# Nanobody substitutions against an XRE-family HTH domain

The target is the XRE-family HTH domain DNA-binding transcriptional regulator from Flavobacterium terrigena.

Target sequence: MFTCKTNIKINIDIMSIDLQEIELYQKLIGLKVKELRVARNMSQNDLAFLCELDKQSISRIERGKTNITLKTSLILSKAFNVKIYDFYNIDVK

Starting nanobody, numbered sequentially along the chain: QVQLQESGGGLVQPGGSLRLSCAASGSPISKYFLGWYRQPPGKQREWVATIHPDGSTNYADSVKGRFAISRDNAKNTVYLQMNDLKPEDTAVYYCNANYRRKISWGQGTQVTVSS

Structure prediction before any mutation:
Amino acid sequence: MFTCKTNIKINIDIMSIDLQEIELYQKLIGLKVKELRVARNMSQNDLAFLCELDKQSISRIERGKTNITLKTSLILSKAFNVKIYDFYNIDVK
Amino acid sequence: QVQLQESGGGLVQPGGSLRLSCAASGSPISKYFLGWYRQPPGKQREWVATIHPDGSTNYADSVKGRFAISRDNAKNTVYLQMNDLKPEDTAVYYCNANYRRKISWGQGTQVTVSS
């Protein structure tokens, strides 16, 4: 078995990610969720109940503080009756 | 799981009224968020009105003051009274029931507002 240190450096460099871009997408998706909820005159509690999530989870999503899963995106799309892609149809500047 | 069947759609003149009914079976409607949605020709389905388990109601701005959602738990039926109908209200209207990710839809009823 070869030493791990050199491979670890190379793997870290190749696999680097832009955390600021991830945070930007999380905020834009959260704004879309809030837009859909407010347009339907739902409270965060209403949406939480319909999605079987707690209100804190809805609040974190809307503030862009969580990386939502595909499962959560699907649950939200059904609660709003929109296409799942509507959350990801985002114009990044 | 609840099954839903809409009725009461039809052709109506502008300014007219219709009452849509949504008969439910398989479960009591009293615990559900119940709603009406509509799909205008060539457009996506859009929310119209909701009635909550506690009886409170919410409406889309485009129908507020003209439409009224209600329910009769004894008949297991939800209603949409539509007044002062306009050509832009033309759509297939769908009844919806939602309880903790358990979502049911009716098959829809056509409403056409035309002179």

All structures and binding outcomes here are computed predictions, not measurements.

## Asn98→Leu, Tyr99→Ser and Arg101→Val

This CDR3 variant ranks worse than the starting design. Originally, the binder's Asn98 rests on target Leu50 and its Tyr99 on Phe49. Arg101 hydrogen-bonds to the backbone of target Leu50 and Cys51, touches Ile75 and forms a salt bridge with Glu52. The variant cannot be placed reliably on the target, so its contacts are unknown.

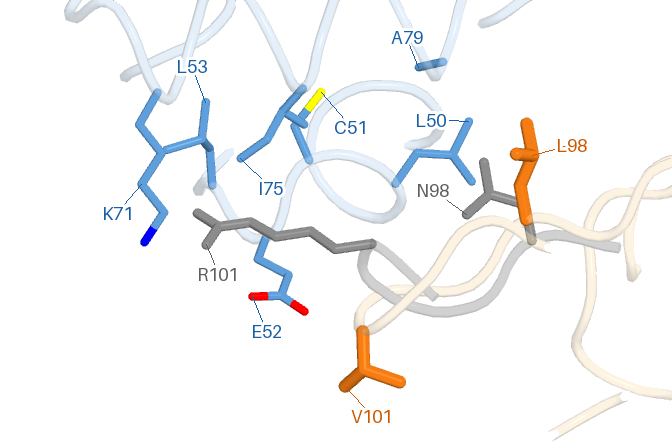
Arg101→Val and Asn98→Leu near target Leu50, Cys51 and Glu52, with old side chains gray, new ones orange and target residues blue. In every panel, a dashed line is a polar contact in that particular model; the text goes by what most predictions agree on, which may be fewer bonds.

## Phe33→Val, His52→Tyr and Arg101→Ile

Predicted affinity is lower with these substitutions. In the starting binder, Phe33 of CDR1 covers target Asp46, Phe49 and Leu50, while His52 of CDR2 only grazes Asp46. Losing the Phe33 ring may matter, but the modelled arrangement is too uncertain to single out a cause. The starting design is kept.

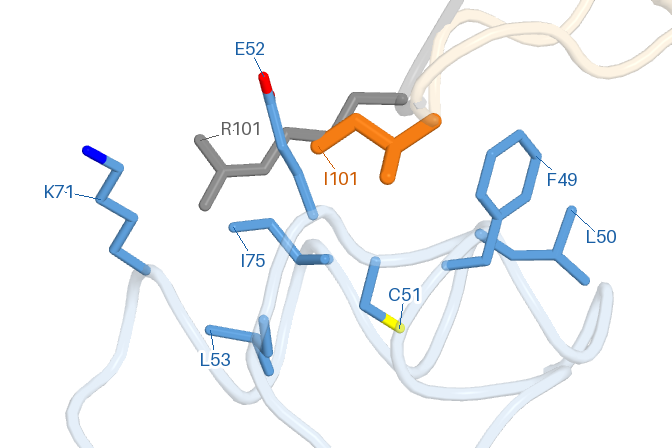
Arg101→Ile near target Leu50, Cys51 and Glu52, with the variant laid onto the earlier design's pose.

## Ser56→Arg

Ser56→Arg in CDR2 is expected to enhance affinity, and it is carried forward. Serine makes no consistent contact. The long, positive arginine forms a salt bridge with target Asp46 and hydrogen-bonds to the backbone of Asn41, which probably anchors this loop.

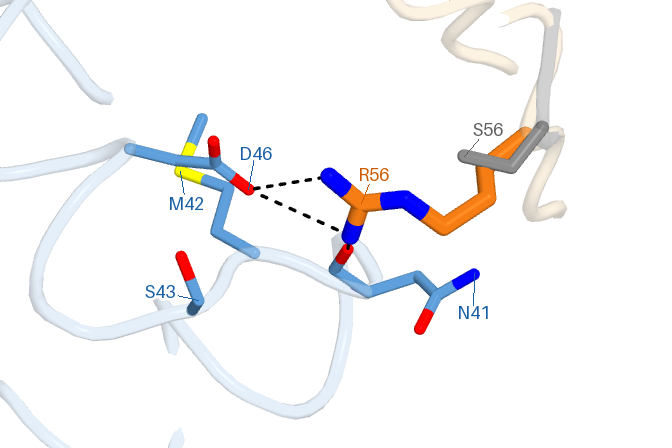
Ser56→Arg near target Asn41 and Asp46, with the old binder laid onto the new pose.

## Ile103→Met

With Ile103→Met in CDR3, the nanobody is predicted to bind more weakly, so isoleucine stays. Isoleucine sits against target Lys78, whereas methionine only brushes Lys78 and Ala79. The stiffer, branched side chain seems to fit this surface better.

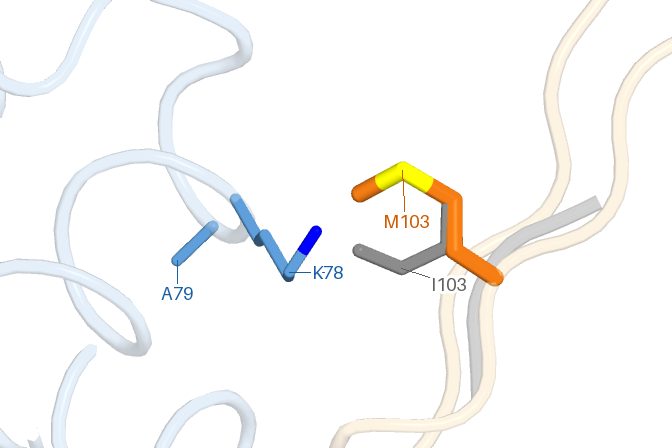
Ile103→Met beside target Lys78 and Ala79.

## His52→Asn, Arg56→Asn and Asn98→Met

This combination ranks worse than the best design so far and is dropped. In that design, His52 hydrogen-bonds to the backbone of target Arg40 and Asn41 and touches Met42; of these partners, Asn52 keeps only Asn41. Asn56 bonds to Asn41 through its own backbone but lacks the salt bridge to Asp46. Met98 lies on Leu50, as asparagine did.

Elsewhere, the binder's Phe33 leaves target Phe49 and Leu50 for Met42, suggesting a shifted interface. The lost charge pair is one plausible cause among several.

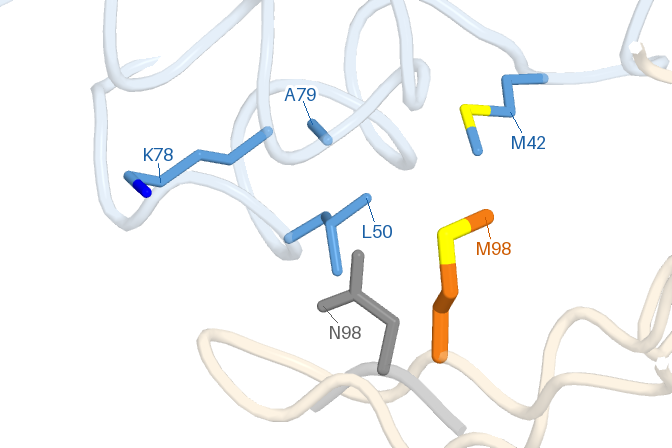
Asn98→Met among target Met42, Leu50, Lys78 and Ala79.

## Thr57→Tyr

Predicted affinity is much higher with Thr57→Tyr in CDR2, and this variant becomes the best design so far. Threonine hardly reaches target Asn41, while Tyr57 hydrogen-bonds to it through the binder's backbone. Arg56 also settles against Asn41 as the binder's Asn58 moves off it.

Since a backbone bond needs no aromatic ring, the contacts do not fully explain the gain. Tyrosine may help by altering how the loop sits.

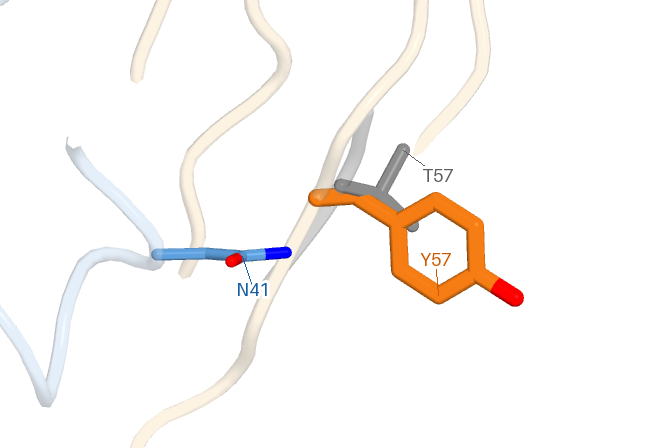
Thr57→Tyr beside target Asn41.

## Asn58→Ser, Asn98→Gln and Arg100→Lys

This variant is predicted to bind more tightly, and all three substitutions are carried forward. In CDR2, Asn58 touches target Ala39 and bonds to its backbone; the smaller serine bonds to the backbone of both Ala39 and Arg40. In CDR3, Gln98 trades asparagine's contact with Leu50 for a hydrogen bond to the backbone of Ala79. Lys100 still lies on Phe49 and Glu52, without arginine's salt bridge to the latter.

The new bonds to the target's backbone may account for the gain, though this variant cannot apportion the credit.

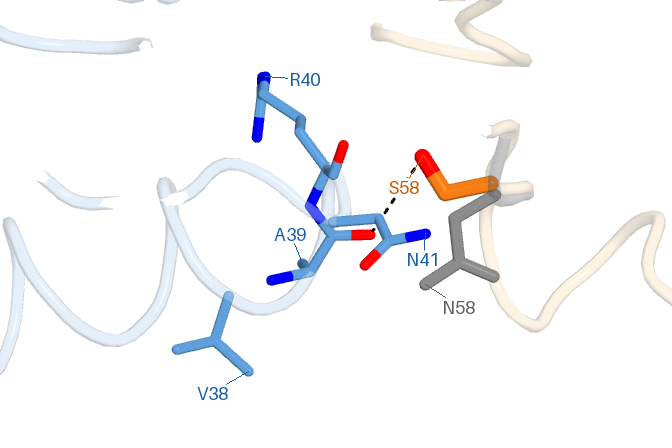
Asn58→Ser near target Ala39, Arg40 and Asn41.

## Tyr99→Trp

Tyr99→Trp leaves predicted affinity about the same, and tyrosine is retained. Either aromatic side chain rests against target Phe49. The larger ring system finds no additional partner.

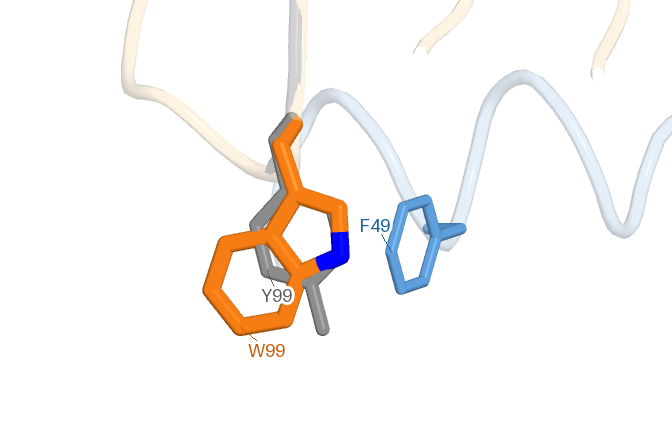
Tyr99→Trp against target Phe49.

## His52→Tyr, Arg56→Asn and Gln98→Met

Together, these substitutions are expected to reduce affinity sharply, and none is kept. Tyr52 still bonds to the backbone of target Arg40 but loses Asn41 and Met42. Asn56 gives up the Asp46 salt bridge and scarcely meets Asn41, and the unchanged Tyr57 also loses its bond to Asn41. Met98 touches Leu50 and Ala79 but cannot make glutamine's hydrogen bond.

The likely lesson is that nonpolar contact does not make up for such a broad loss of polar interactions.

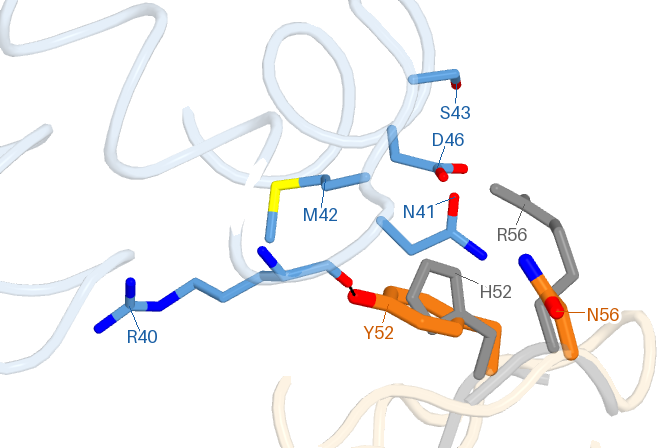
His52→Tyr and Arg56→Asn near target Arg40, Asn41, Met42 and Asp46.

## Phe33→Tyr

The Phe33→Tyr variant ranks about level with the best design so far, which stays in place. The ring still covers target Asp46, Phe49 and Leu50, and tyrosine adds a hydrogen bond to Asp46, while the binder's His52 loses touch with Met42. An extra hydrogen bond need not pay off, since its partners must give up bonds to water.

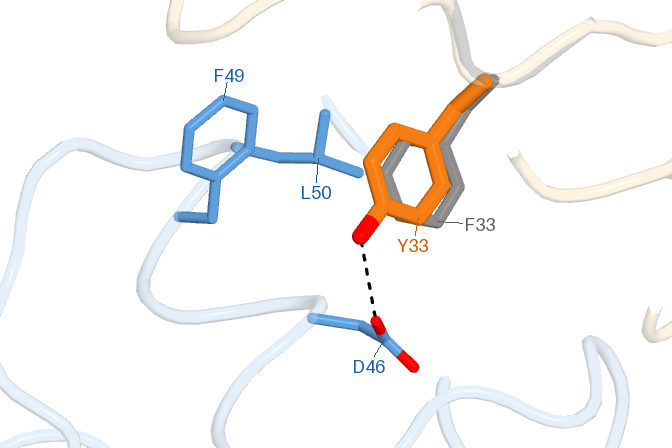
Phe33→Tyr against target Asp46, Phe49 and Leu50.

## Lys100→Arg

Restoring arginine with Lys100→Arg makes little difference to predicted affinity, so lysine remains. Both lie along target Phe49 and Glu52, and the earlier salt bridge does not return. This suggests that the earlier gain from three substitutions came from position 58, position 98 or both.

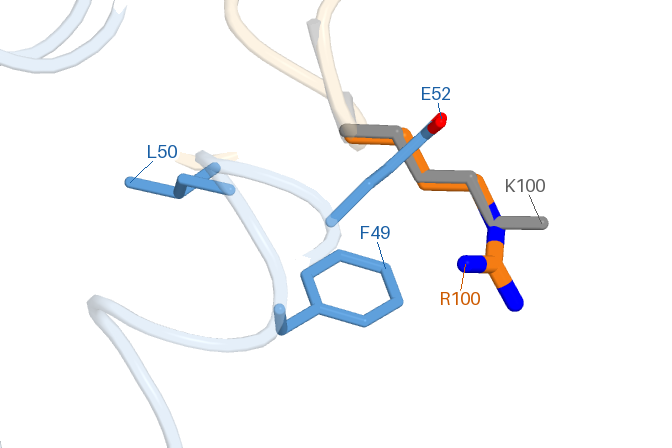
Lys100→Arg beside target Phe49 and Glu52.

## Arg56→Lys

With Arg56→Lys, the binder is predicted to bind about as tightly, and arginine is kept. Lysine preserves the salt bridge to target Asp46 and the bond to the Asn41 backbone, although His52 loses its own bond to Asn41. A long, positive side chain appears to be what counts here.

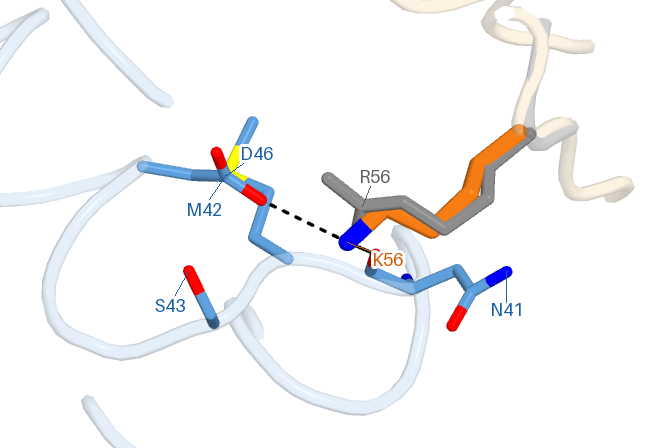
Arg56→Lys near target Asn41 and Asp46.

## Arg101→Leu

Arg101→Leu is expected to leave affinity roughly unchanged and is not adopted. Leucine keeps contact with target Cys51, Glu52 and Ile75 but loses the Glu52 salt bridge and the bonds to the Leu50 and Cys51 backbone. It also removes a positive charge from beside target Lys71. Relief of that repulsion may offset the losses.

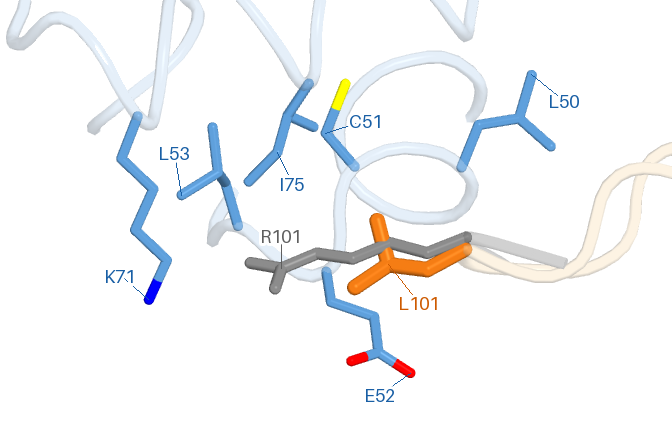
Arg101→Leu among target Cys51, Glu52, Lys71 and Ile75.

## Gln98→Ile

Predicted affinity is lower after Gln98→Ile, so glutamine stays. Isoleucine leans on target Leu50 and cannot bond to the backbone of Ala79, and the binder's Phe33 loses contact with Phe49. This lone substitution supports a polar side chain at position 98, consistent with the poorer variants that contained leucine or methionine there.

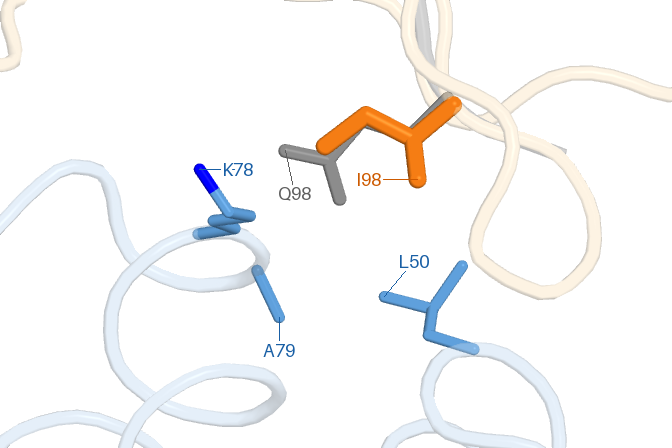
Gln98→Ile near target Leu50, Lys78 and Ala79.

## Arg101→Gln

The Arg101→Gln variant ranks about the same, leaving arginine in place. Glutamine keeps the bonds to the backbone of target Leu50 and Cys51 and the contacts with Cys51, Glu52 and Ile75. Both the Glu52 salt bridge and the repulsion from Lys71 disappear. As with leucine, the positive charge seems dispensable.

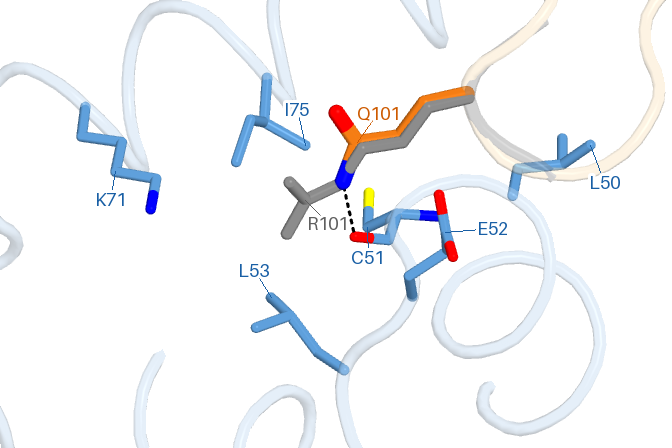
Arg101→Gln among target Leu50, Cys51, Glu52 and Ile75.

## His52→Met

His52→Met has no clear effect on predicted affinity and is not carried forward. Methionine simply lies against target Asn41, giving up histidine's contact with Met42 and its bonds to the Arg40 and Asn41 backbone. Those bonds therefore look replaceable, which cautions against blaming position 52 alone for the earlier losses.

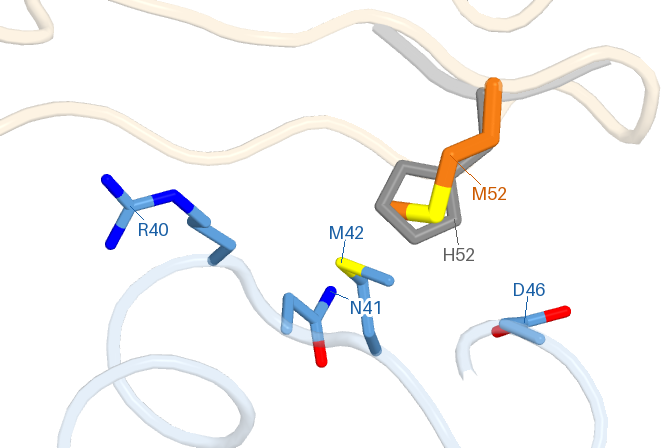
His52→Met near target Arg40, Asn41 and Met42.

## Tyr57→Phe, Tyr99→Ser and Arg101→Asp

This variant is predicted to bind far more weakly and is set aside. Phe57 keeps the backbone bond to target Asn41. Ser99 only skims Phe49 and Leu50, where tyrosine lay against Phe49. Asp101 keeps the backbone bond with Leu50 but loses Cys51 and Ile75, and it puts a negative charge beside Glu52.

Lost aromatic contact and charge repulsion are both plausible causes, and their effects cannot be separated here.

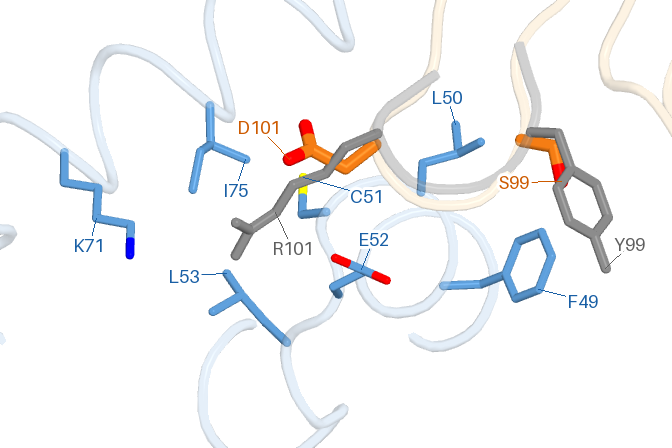
Arg101→Asp and Tyr99→Ser near target Phe49, Leu50 and Glu52.

## The best design overall

The best design combines Ser56→Arg, Thr57→Tyr, Asn58→Ser, Asn98→Gln and Arg100→Lys. It ranks far better than the start, and its interface is predicted with confidence.

Final sequence: QVQLQESGGGLVQPGGSLRLSCAASGSPISKYFLGWYRQPPGKQREWVATIHPDGRYSYADSVKGRFAISRDNAKNTVYLQMNDLKPEDTAVYYCNAQYKRKISWGQGTQVTVSS

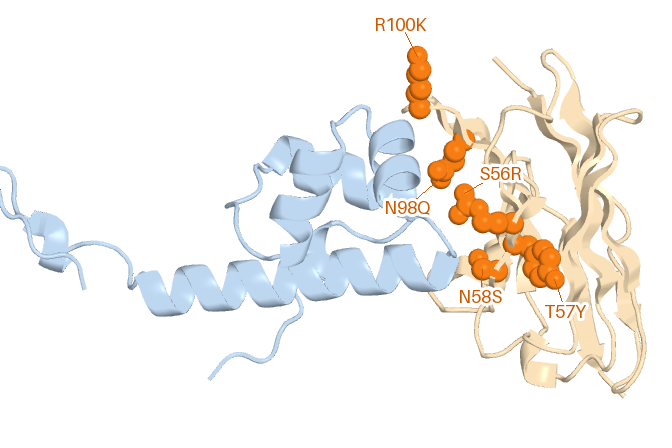
The whole final complex, with the target pale blue, the binder pale orange and side chains that differ from the start as orange spheres.

## What this target wants from a binder

The predictions favor a CDR2 that hydrogen-bonds along the target's Ala39 to Asn41 stretch. Binder position 56 does well with arginine or lysine reaching Asp46, and position 57 with tyrosine. Serine suits position 58, although it was tried only in combination. Position 52 accepts histidine or methionine.

Around target Phe49 and Leu50, the favored designs keep aromatic rings at binder positions 33 and 99, with no gain from enlarging them. Position 98 favors glutamine bonding to the Ala79 backbone, and position 103 favors isoleucine against Lys78. Position 100 takes lysine or arginine, and position 101 takes arginine, glutamine or leucine, each reaching Cys51, Glu52 and Ile75. The binder's untested framework residues Tyr37, Gln44, Arg45, Trp47 and Trp105 complete the interface, mainly around target Arg40, Asn81 and Lys83.

The predictions argue against isoleucine at position 98 and methionine at 103. With less certainty, because the evidence comes from combined substitutions, they also discourage removing the charge at 56, shrinking the aromatic side chains at 33 or 99, and placing an acidic residue at 101 beside target Glu52.